Biochemist: The target is programmed cell death protein 5, and the binder is an antibody Fv. Where do they meet?

Structural biologist: On a mostly helical surface with an adjoining loop. All structures and outcomes here are computed, not measured.

Biochemist: The target sequence is: MADDELEAIRAKRMAELQQQMGGGEASQHREQQEEMKRRESEMKNQMLSQILDQQARARLNSIALVKPEKAKMVEGMLIQMASKGQLGGKIGDAQLVSMV

The starting design is: VH: QVQLTESGPGLVAPSQSLSITCTVSGFSRTSKHIHWVRQPPGKGLEWLVVIHAADIIMYNSALKSRLSISKDNSKSQVFLKMNSLQTDDTAMYYCARGEAMEYWGQGTTLTVSS VL: DIELTQSPATLSVTPGDSVSLSCRASQSVSNYFHWYQQKSHESPRLLIKYISTLESGIPSRFSGSGSGTDFTLSINSVETEDFGMYFCQQSLYGVVTFGGGTKLEIK

In silico complex, binder last:
Amino acid sequence: MADDELEAIRAKRMAELQQQMGGGEASQHREQQEEMKRRESEMKNQMLSQILDQQARARLNSIALVKPEKAKMVEGMLIQMASKGQLGGKIGDAQLVSMV
Amino acid sequence: QVQLTESGPGLVAPSQSLSITCTVSGFSRTSKHIHWVRQPPGKGLEWLVVIHAADIIMYNSALKSRLSISKDNSKSQVFLKMNSLQTDDTAMYYCARGEAMEYWGQGTTLTVSS
Amino acid sequence: DIELTQSPATLSVTPGDSVSLSCRASQSVSNYFHWYQQKSHESPRLLIKYISTLESGIPSRFSGSGSGTDFTLSINSVETEDFGMYFCQQSLYGVVTFGGGTKLEIK
Repeated sequence: MADDELEAIRAKRMAELQQQMGGGEASQHREQQEEMKRRESEMKNQMLSQILDQQARARLNSIALVKPEKAKMVEGMLIQMASKGQLGGKIGDAQLVSMV
Repeated sequence: QVQLTESGPGLVAPSQSLSITCTVSGFSRTSKHIHWVRQPPGKGLEWLVVIHAADIIMYNSALKSRLSISKDNSKSQVFLKMNSLQTDDTAMYYCARGEAMEYWGQGTTLTVSS
Repeated sequence: DIELTQSPATLSVTPGDSVSLSCRASQSVSNYFHWYQQKSHESPRLLIKYISTLESGIPSRFSGSGSGTDFTLSINSVETEDFGMYFCQQSLYGVVTFGGGTKLEIK
């Protein structure tokens, strides 16, 4: 128990030293990569929130907990359909279930 | 053959709102996405917003607080509104159709000047 | 937002030369990547969509290649009508960004 706290302090101090000593290119690259992932997730979620009604979003999140590969495939199909202009309106729960 | 025509006020004072219309005519198998894109004099292209057939709207994140887009399917028109205009909003404003912007209008000039 | 960096900013060539224009994305854009031409006092015109698909009516001397983050527009044997601005564009997740452009001008 005390070893975990001591290790956390050591890790924090090492991270601080790394930032000071030589953090330019490696630290900047990691921060850029994390920011890019965050922005990509935001864009994807903004699009999905317009494609799916509230009940369909909840179901897709539930599917993601049990079958993450299936949920990812369904997300990809929905995004591709929206990008190609193939959606006539929001996807409801029943429609989403038929895609699974 | 799809044709797009932009129409707008031409000259607007600072702090006012822009309202411009894209009128779409003709037939195409391309997607019915309508984009608004602007180009300040002597500069590059800046995308503003898209509206999809299913009313999916995506905005340029830096401008979304000032932008709105709507459509009237009975008139085949798409409307762009931009609030709180400043002089650096002076540009040519284009509408374009399709996911890859396959068709472009000739553009309409907006000058923001006191 | 996904940034697109075009290089060079200006490319001076003689008609008949073959050239390549570069566009680099700050992250992968899958195949949602397109090239446009804009001549003086004209609207942009789509040249190539989805990386390498030539738009109808565009001469076969234009071609596109690349993947992920690095993309190239090639013009084989530049003609006098090809001088002007060239823009790359990405549309991943329906959010669009243009590159800053490359000016193709006569040497």

Numbering runs sequentially along each chain, and binder residues carry VH or VL. The first trial is VL L92D, at a CDR-L3 leucine with no steady target contact. Does it enhance binding?

Structural biologist: No, predicted binding falls sharply, and the complex cannot be placed reliably. Contacts don't explain this; perhaps the leucine supports its loop.

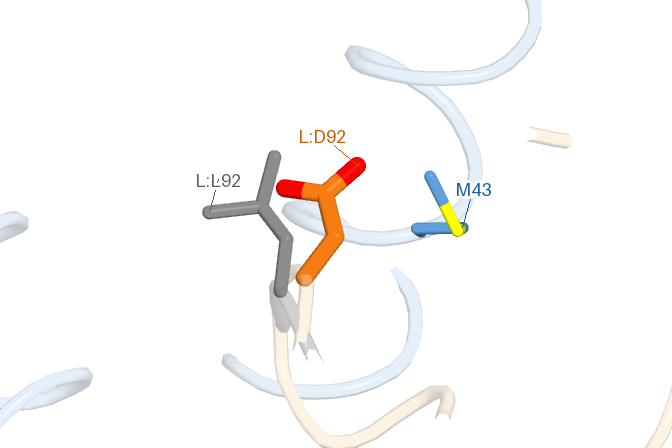
VL L92D near target Met43, with the old side chain gray, the new one orange and the target blue. In every panel, a dashed line is a polar contact in that particular model; only those that persist from model to model count as bonds in the text.

Biochemist: VH Ile56, in CDR-H2, rests against target Gln50. What does I56F do to engagement?

Structural biologist: It probably weakens it. The pose becomes uncertain, possibly because a rigid ring fits less well than a branched aliphatic chain.

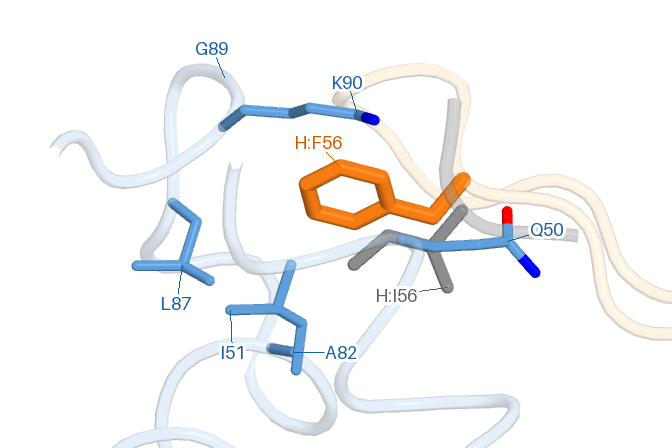
VH I56F near target Gln50, Ile51, Ala82 and Leu87.

Biochemist: VH His52 hydrogen-bonds to the backbone of target Ala82, and VL Gly94 grazes target Met47. True or false: VH H52R with VL G94T weakens binding.

Structural biologist: True, it is predicted to be much weaker, with no dependable pose. Arginine adds length and charge, while threonine restricts the backbone; either could be responsible.

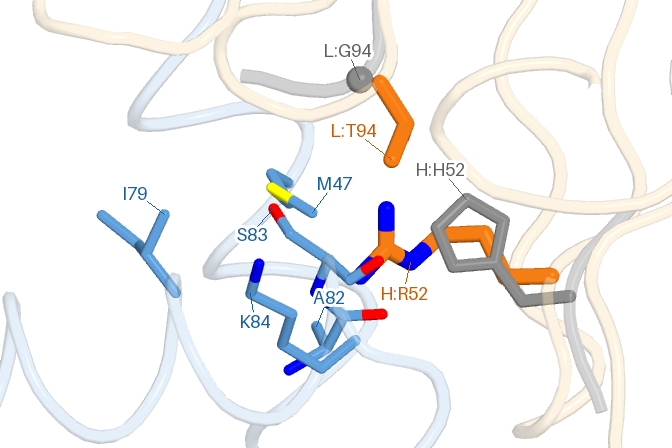
VH H52R and VL G94T, overlaid on the parent pose near target Met47 and Ala82.

Biochemist: VL Tyr50, in CDR-L2, hydrogen-bonds to target Lys84. Would Y50R make a stronger or weaker binder?

Structural biologist: Neither; the prediction is comparable. Arginine makes no lasting target contact, so that bond seems dispensable.

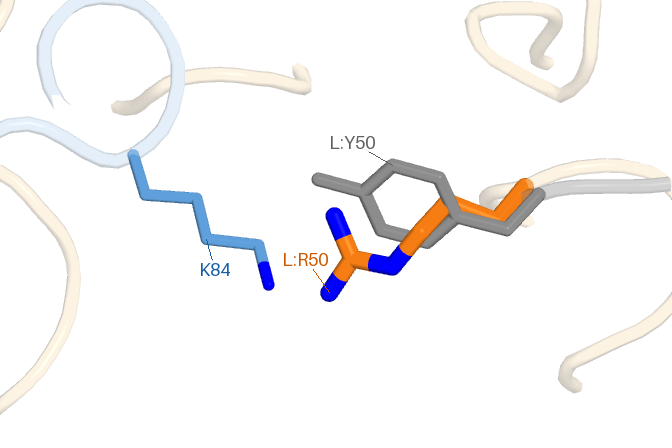
VL Y50R near target Lys84.

Biochemist: VH Ile57 hydrogen-bonds through its backbone to target Gln50, whereas VL Leu92 has no steady partner. Does VH I57V with VL L92R enhance binding?

Structural biologist: No, modelled binding drops steeply and no clear pose emerges. The effects cannot be separated, though both charged replacements of VL Leu92 now accompany large losses.

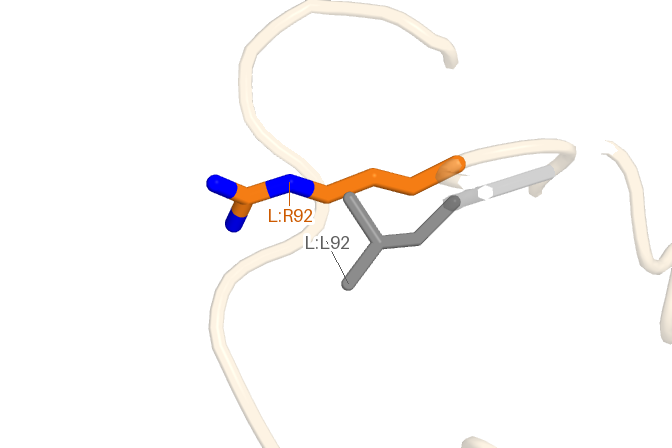
VL L92R, with no target residue close enough to draw.

Biochemist: VL Tyr93, in CDR-L3, hydrogen-bonds to target Glu40 and packs against Glu40, Met43, Lys44 and Ile79. Predict the consequence of VL Y93E plus VH I57M, at that backbone contact with Gln50.

Structural biologist: Probably far weaker engagement, without a trustworthy pose. Glutamate removes the ring and could repel target Glu40, but the methionine may contribute too.

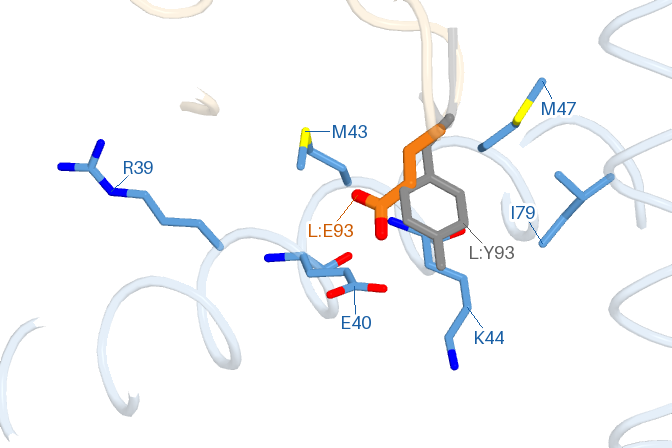
VL Y93E, overlaid on the parent pose near target Glu40, Met43, Lys44 and Ile79.

Biochemist: True or false: VL Y93M alone, at that same cluster of contacts, weakens binding.

Structural biologist: True, by a wide predicted margin, and the pose is again unresolved. Hydrophobicity seems insufficient without tyrosine's flat ring and hydroxyl.

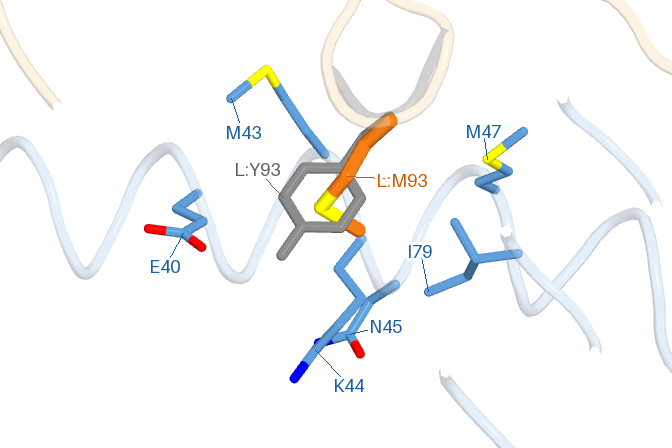
VL Y93M, overlaid on the parent pose near target Glu40, Met43, Lys44 and Ile79.

Biochemist: VL Tyr32, in CDR-L1, only brushes target Gln80 and Ser83. Is Y32W stronger or weaker?

Structural biologist: Much stronger in the prediction, and it becomes the parent sequence. Tryptophan packs against target Ser83 and Lys84, although VL Ile2 loses contact with target Met43. The larger ring probably fills space that tyrosine left open.

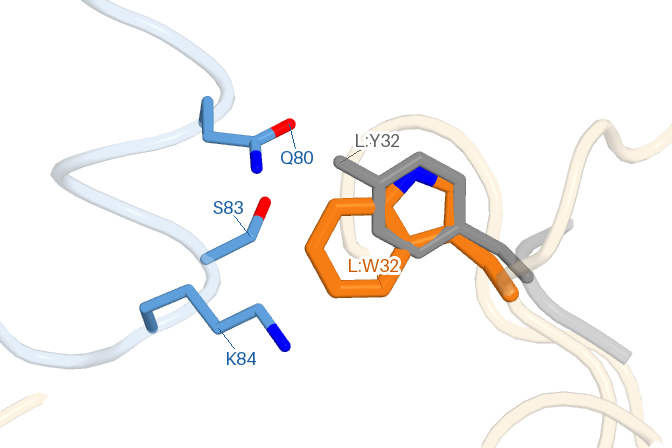
VL Y32W near target Gln80, Ser83 and Lys84.

Biochemist: VH Met58 lies against target Gln46 and Met47. Does M58W enhance binding?

Structural biologist: No, expected binding is greatly reduced, with no convincing pose. This spot is already in contact, and may accommodate a flexible chain but not a bulky indole.

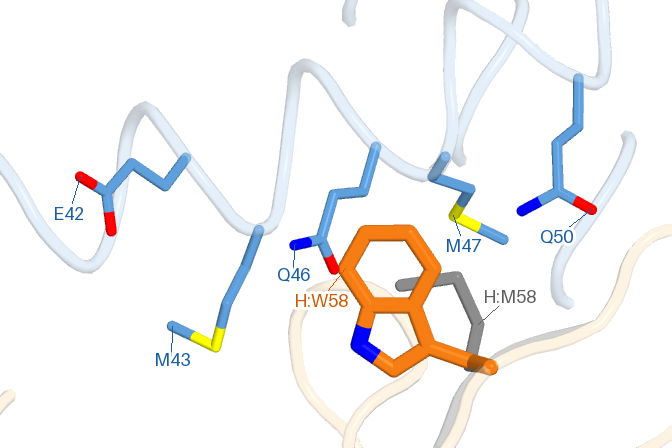
VH M58W, overlaid on the parent pose near target Met43, Gln46 and Met47.

Biochemist: VH Ile57 keeps its backbone bond to target Gln50, and VL Tyr50 now packs against target Lys84. What follows from VH I57Y with VL Y50S?

Structural biologist: Probably weaker engagement. The backbone bond survives and VH Ile56 gains target Ile51, but serine makes no steady contact. Lost packing may matter, though arginine was tolerated there earlier, and the VH change could be the cause.

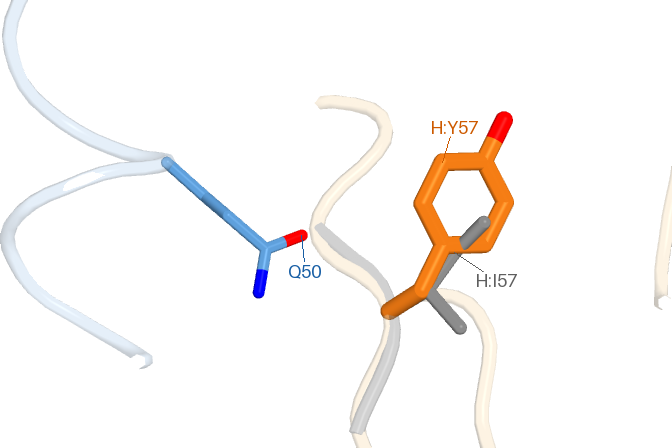
VH I57Y near target Gln50.

Biochemist: Take VH Ile56, against target Gln50, and VL Tyr93, against target Glu40, Met43, Lys44 and Ile79. True or false: VH I56F with VL Y93P weakens binding.

Structural biologist: True, the model makes it far weaker and cannot settle on a pose. Phenylalanine was already unfavorable alone, and proline removes the aromatic ring while constraining the loop.

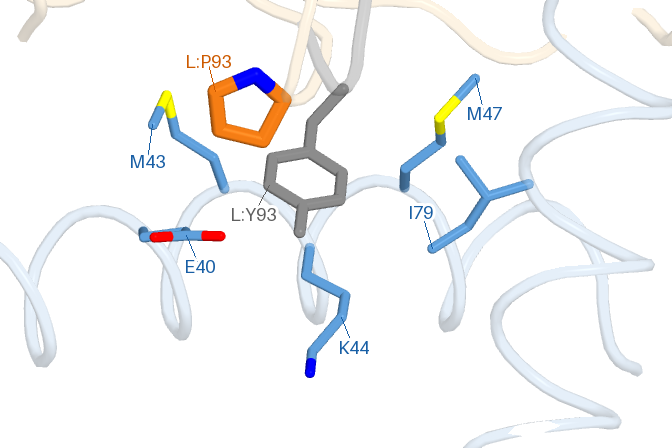
VL Y93P, overlaid on the parent pose near target Glu40, Met43, Lys44 and Ile79.

Biochemist: VH Ala53, in CDR-H2, has no consistent target contact. Would you call A53N stronger or weaker?

Structural biologist: Stronger, as computed, so it joins the parent sequence. Asparagine packs against target Gly85 and hydrogen-bonds to its backbone. A small amide plausibly suits a glycine's exposed main chain.

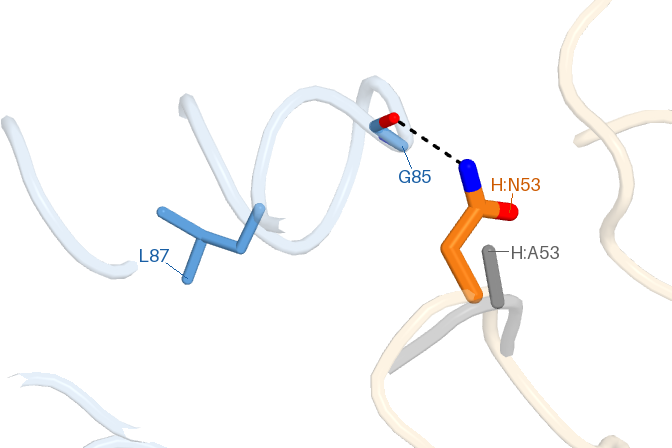
VH A53N near target Gly85 and Leu87, with the old binder overlaid on the new pose.

Biochemist: VH His33, in CDR-H1, hydrogen-bonds to the backbone of target Ser83. Does H33N enhance binding?

Structural biologist: No, it reduces predicted binding. Asparagine keeps that bond and VH Ile56 picks up target Ile51, but VH His52 loses its bond to target Ala82. The ring may help organize its surroundings.

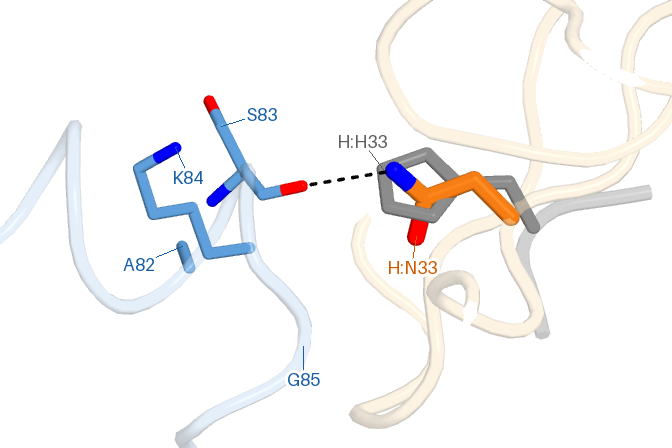
VH H33N near target Ala82, Ser83, Lys84 and Gly85.

Biochemist: VH His52 bonds to the backbone of target Ala82, while VH Glu99, in CDR-H3, just skims target Ser83. Predict the consequence of H52M with E99S.

Structural biologist: Probably stronger engagement, and both enter the parent sequence. Methionine trades the hydrogen bond for packing against target Met47, and serine bonds to the backbone of target Ser83. Nonpolar contact and a compact hydroxyl could each help; neither is isolated.

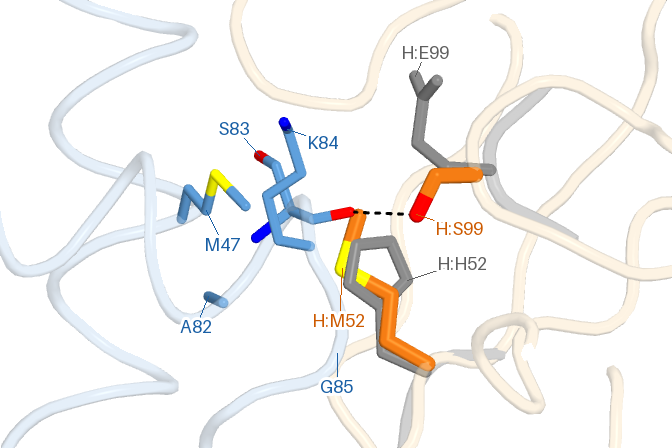
VH H52M and E99S near target Met47, Ala82 and Ser83.

Biochemist: VH Asp55 makes only glancing contact with target Gln50. True or false: D55W weakens binding.

Structural biologist: False; predicted binding barely shifts, so the parent sequence stays. Tryptophan bonds to the Gln50 backbone and covers target Leu87, Gly88, Gly89 and Lys90, while VH Asn53 gains a bond to the Leu87 backbone. However, VH Ala54 loses Leu87 and Gly89, so gains and losses may cancel.

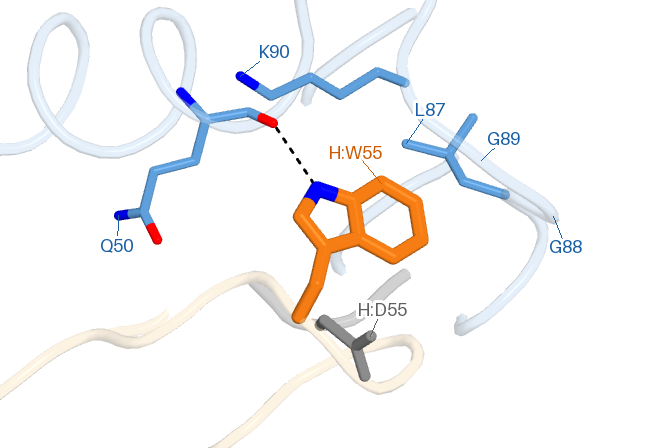
VH D55W near target Gln50 and the Leu87 to Lys90 stretch.

Biochemist: VL Tyr50 rests on target Lys84, and VL Tyr93 still meets target Glu40, Met43, Lys44 and Ile79. Is Y50H with Y93S stronger or weaker?

Structural biologist: Much weaker, by prediction. Histidine holds no steady contact, and serine only grazes target Lys44 and Met47. VL Trp32 gains a bond to target Gln80, but VH Ser99 loses its bond to Ser83. Given Y93M, I suspect the loss of VL Tyr93 most.

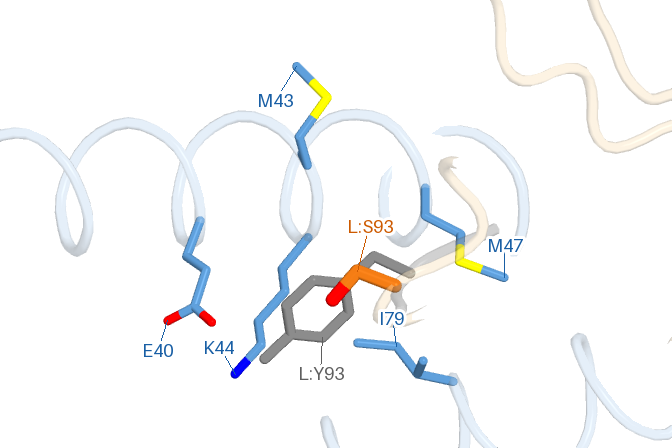
VL Y93S near target Glu40, Met43, Lys44, Met47 and Ile79.

Biochemist: Does VH S99D with VL Y93Q enhance binding? They replace the backbone bond to target Ser83 and that tyrosine's contacts around target Glu40.

Structural biologist: No, computed binding falls heavily. Aspartate hardly reaches target Ser83 and Lys84, and glutamine packs only against Lys44. VL Gln27 also loses its bond to target Glu40, and VL Trp32 its packing on Gln80. Either mutation could contribute, but glutamine apparently cannot cover what the ring did.

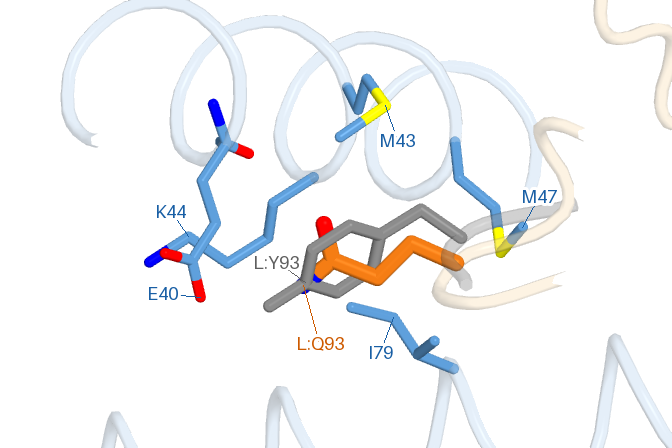
VL Y93Q near target Glu40, Met43, Lys44, Met47 and Ile79.

Biochemist: Which design is best overall?

Structural biologist: The one carrying VL Y32W and VH H52M, A53N and E99S. It has a confident modelled interface and is predicted to bind far better than the start.

Its sequence is: VH: QVQLTESGPGLVAPSQSLSITCTVSGFSRTSKHIHWVRQPPGKGLEWLVVIMNADIIMYNSALKSRLSISKDNSKSQVFLKMNSLQTDDTAMYYCARGSAMEYWGQGTTLTVSS VL: DIELTQSPATLSVTPGDSVSLSCRASQSVSNWFHWYQQKSHESPRLLIKYISTLESGIPSRFSGSGSGTDFTLSINSVETEDFGMYFCQQSLYGVVTFGGGTKLEIK

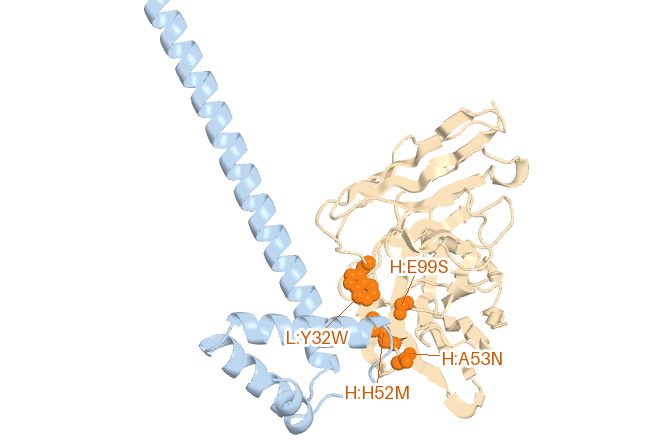
The final complex, with the target pale blue, the binder pale orange and the changed side chains as orange spheres.

Biochemist: So what does this target want from a binder?

Structural biologist: The predictions favor two aromatic anchors: VL Tyr93 against target Glu40, Met43, Lys44 and Ile79, and VL Trp32 against target Gln80, Ser83 and Lys84. They favor polar groups that reach the target backbone from Ala82 to Gly85, supplied by VH His33, Asn53 and Ser99. Around target Met47 and Gln50, they favor nonaromatic hydrophobic chains: VH Met52, Ile56 and Met58. Support for VH Met52 and Ser99 comes only as a pair.

They argue against replacing VL Tyr93, shrinking VH His33 to asparagine, putting large rings at VH 56 or 58, and probably any charge at VL 92. Extra contacts that displace existing ones, as at VH 55, may bring no predicted gain.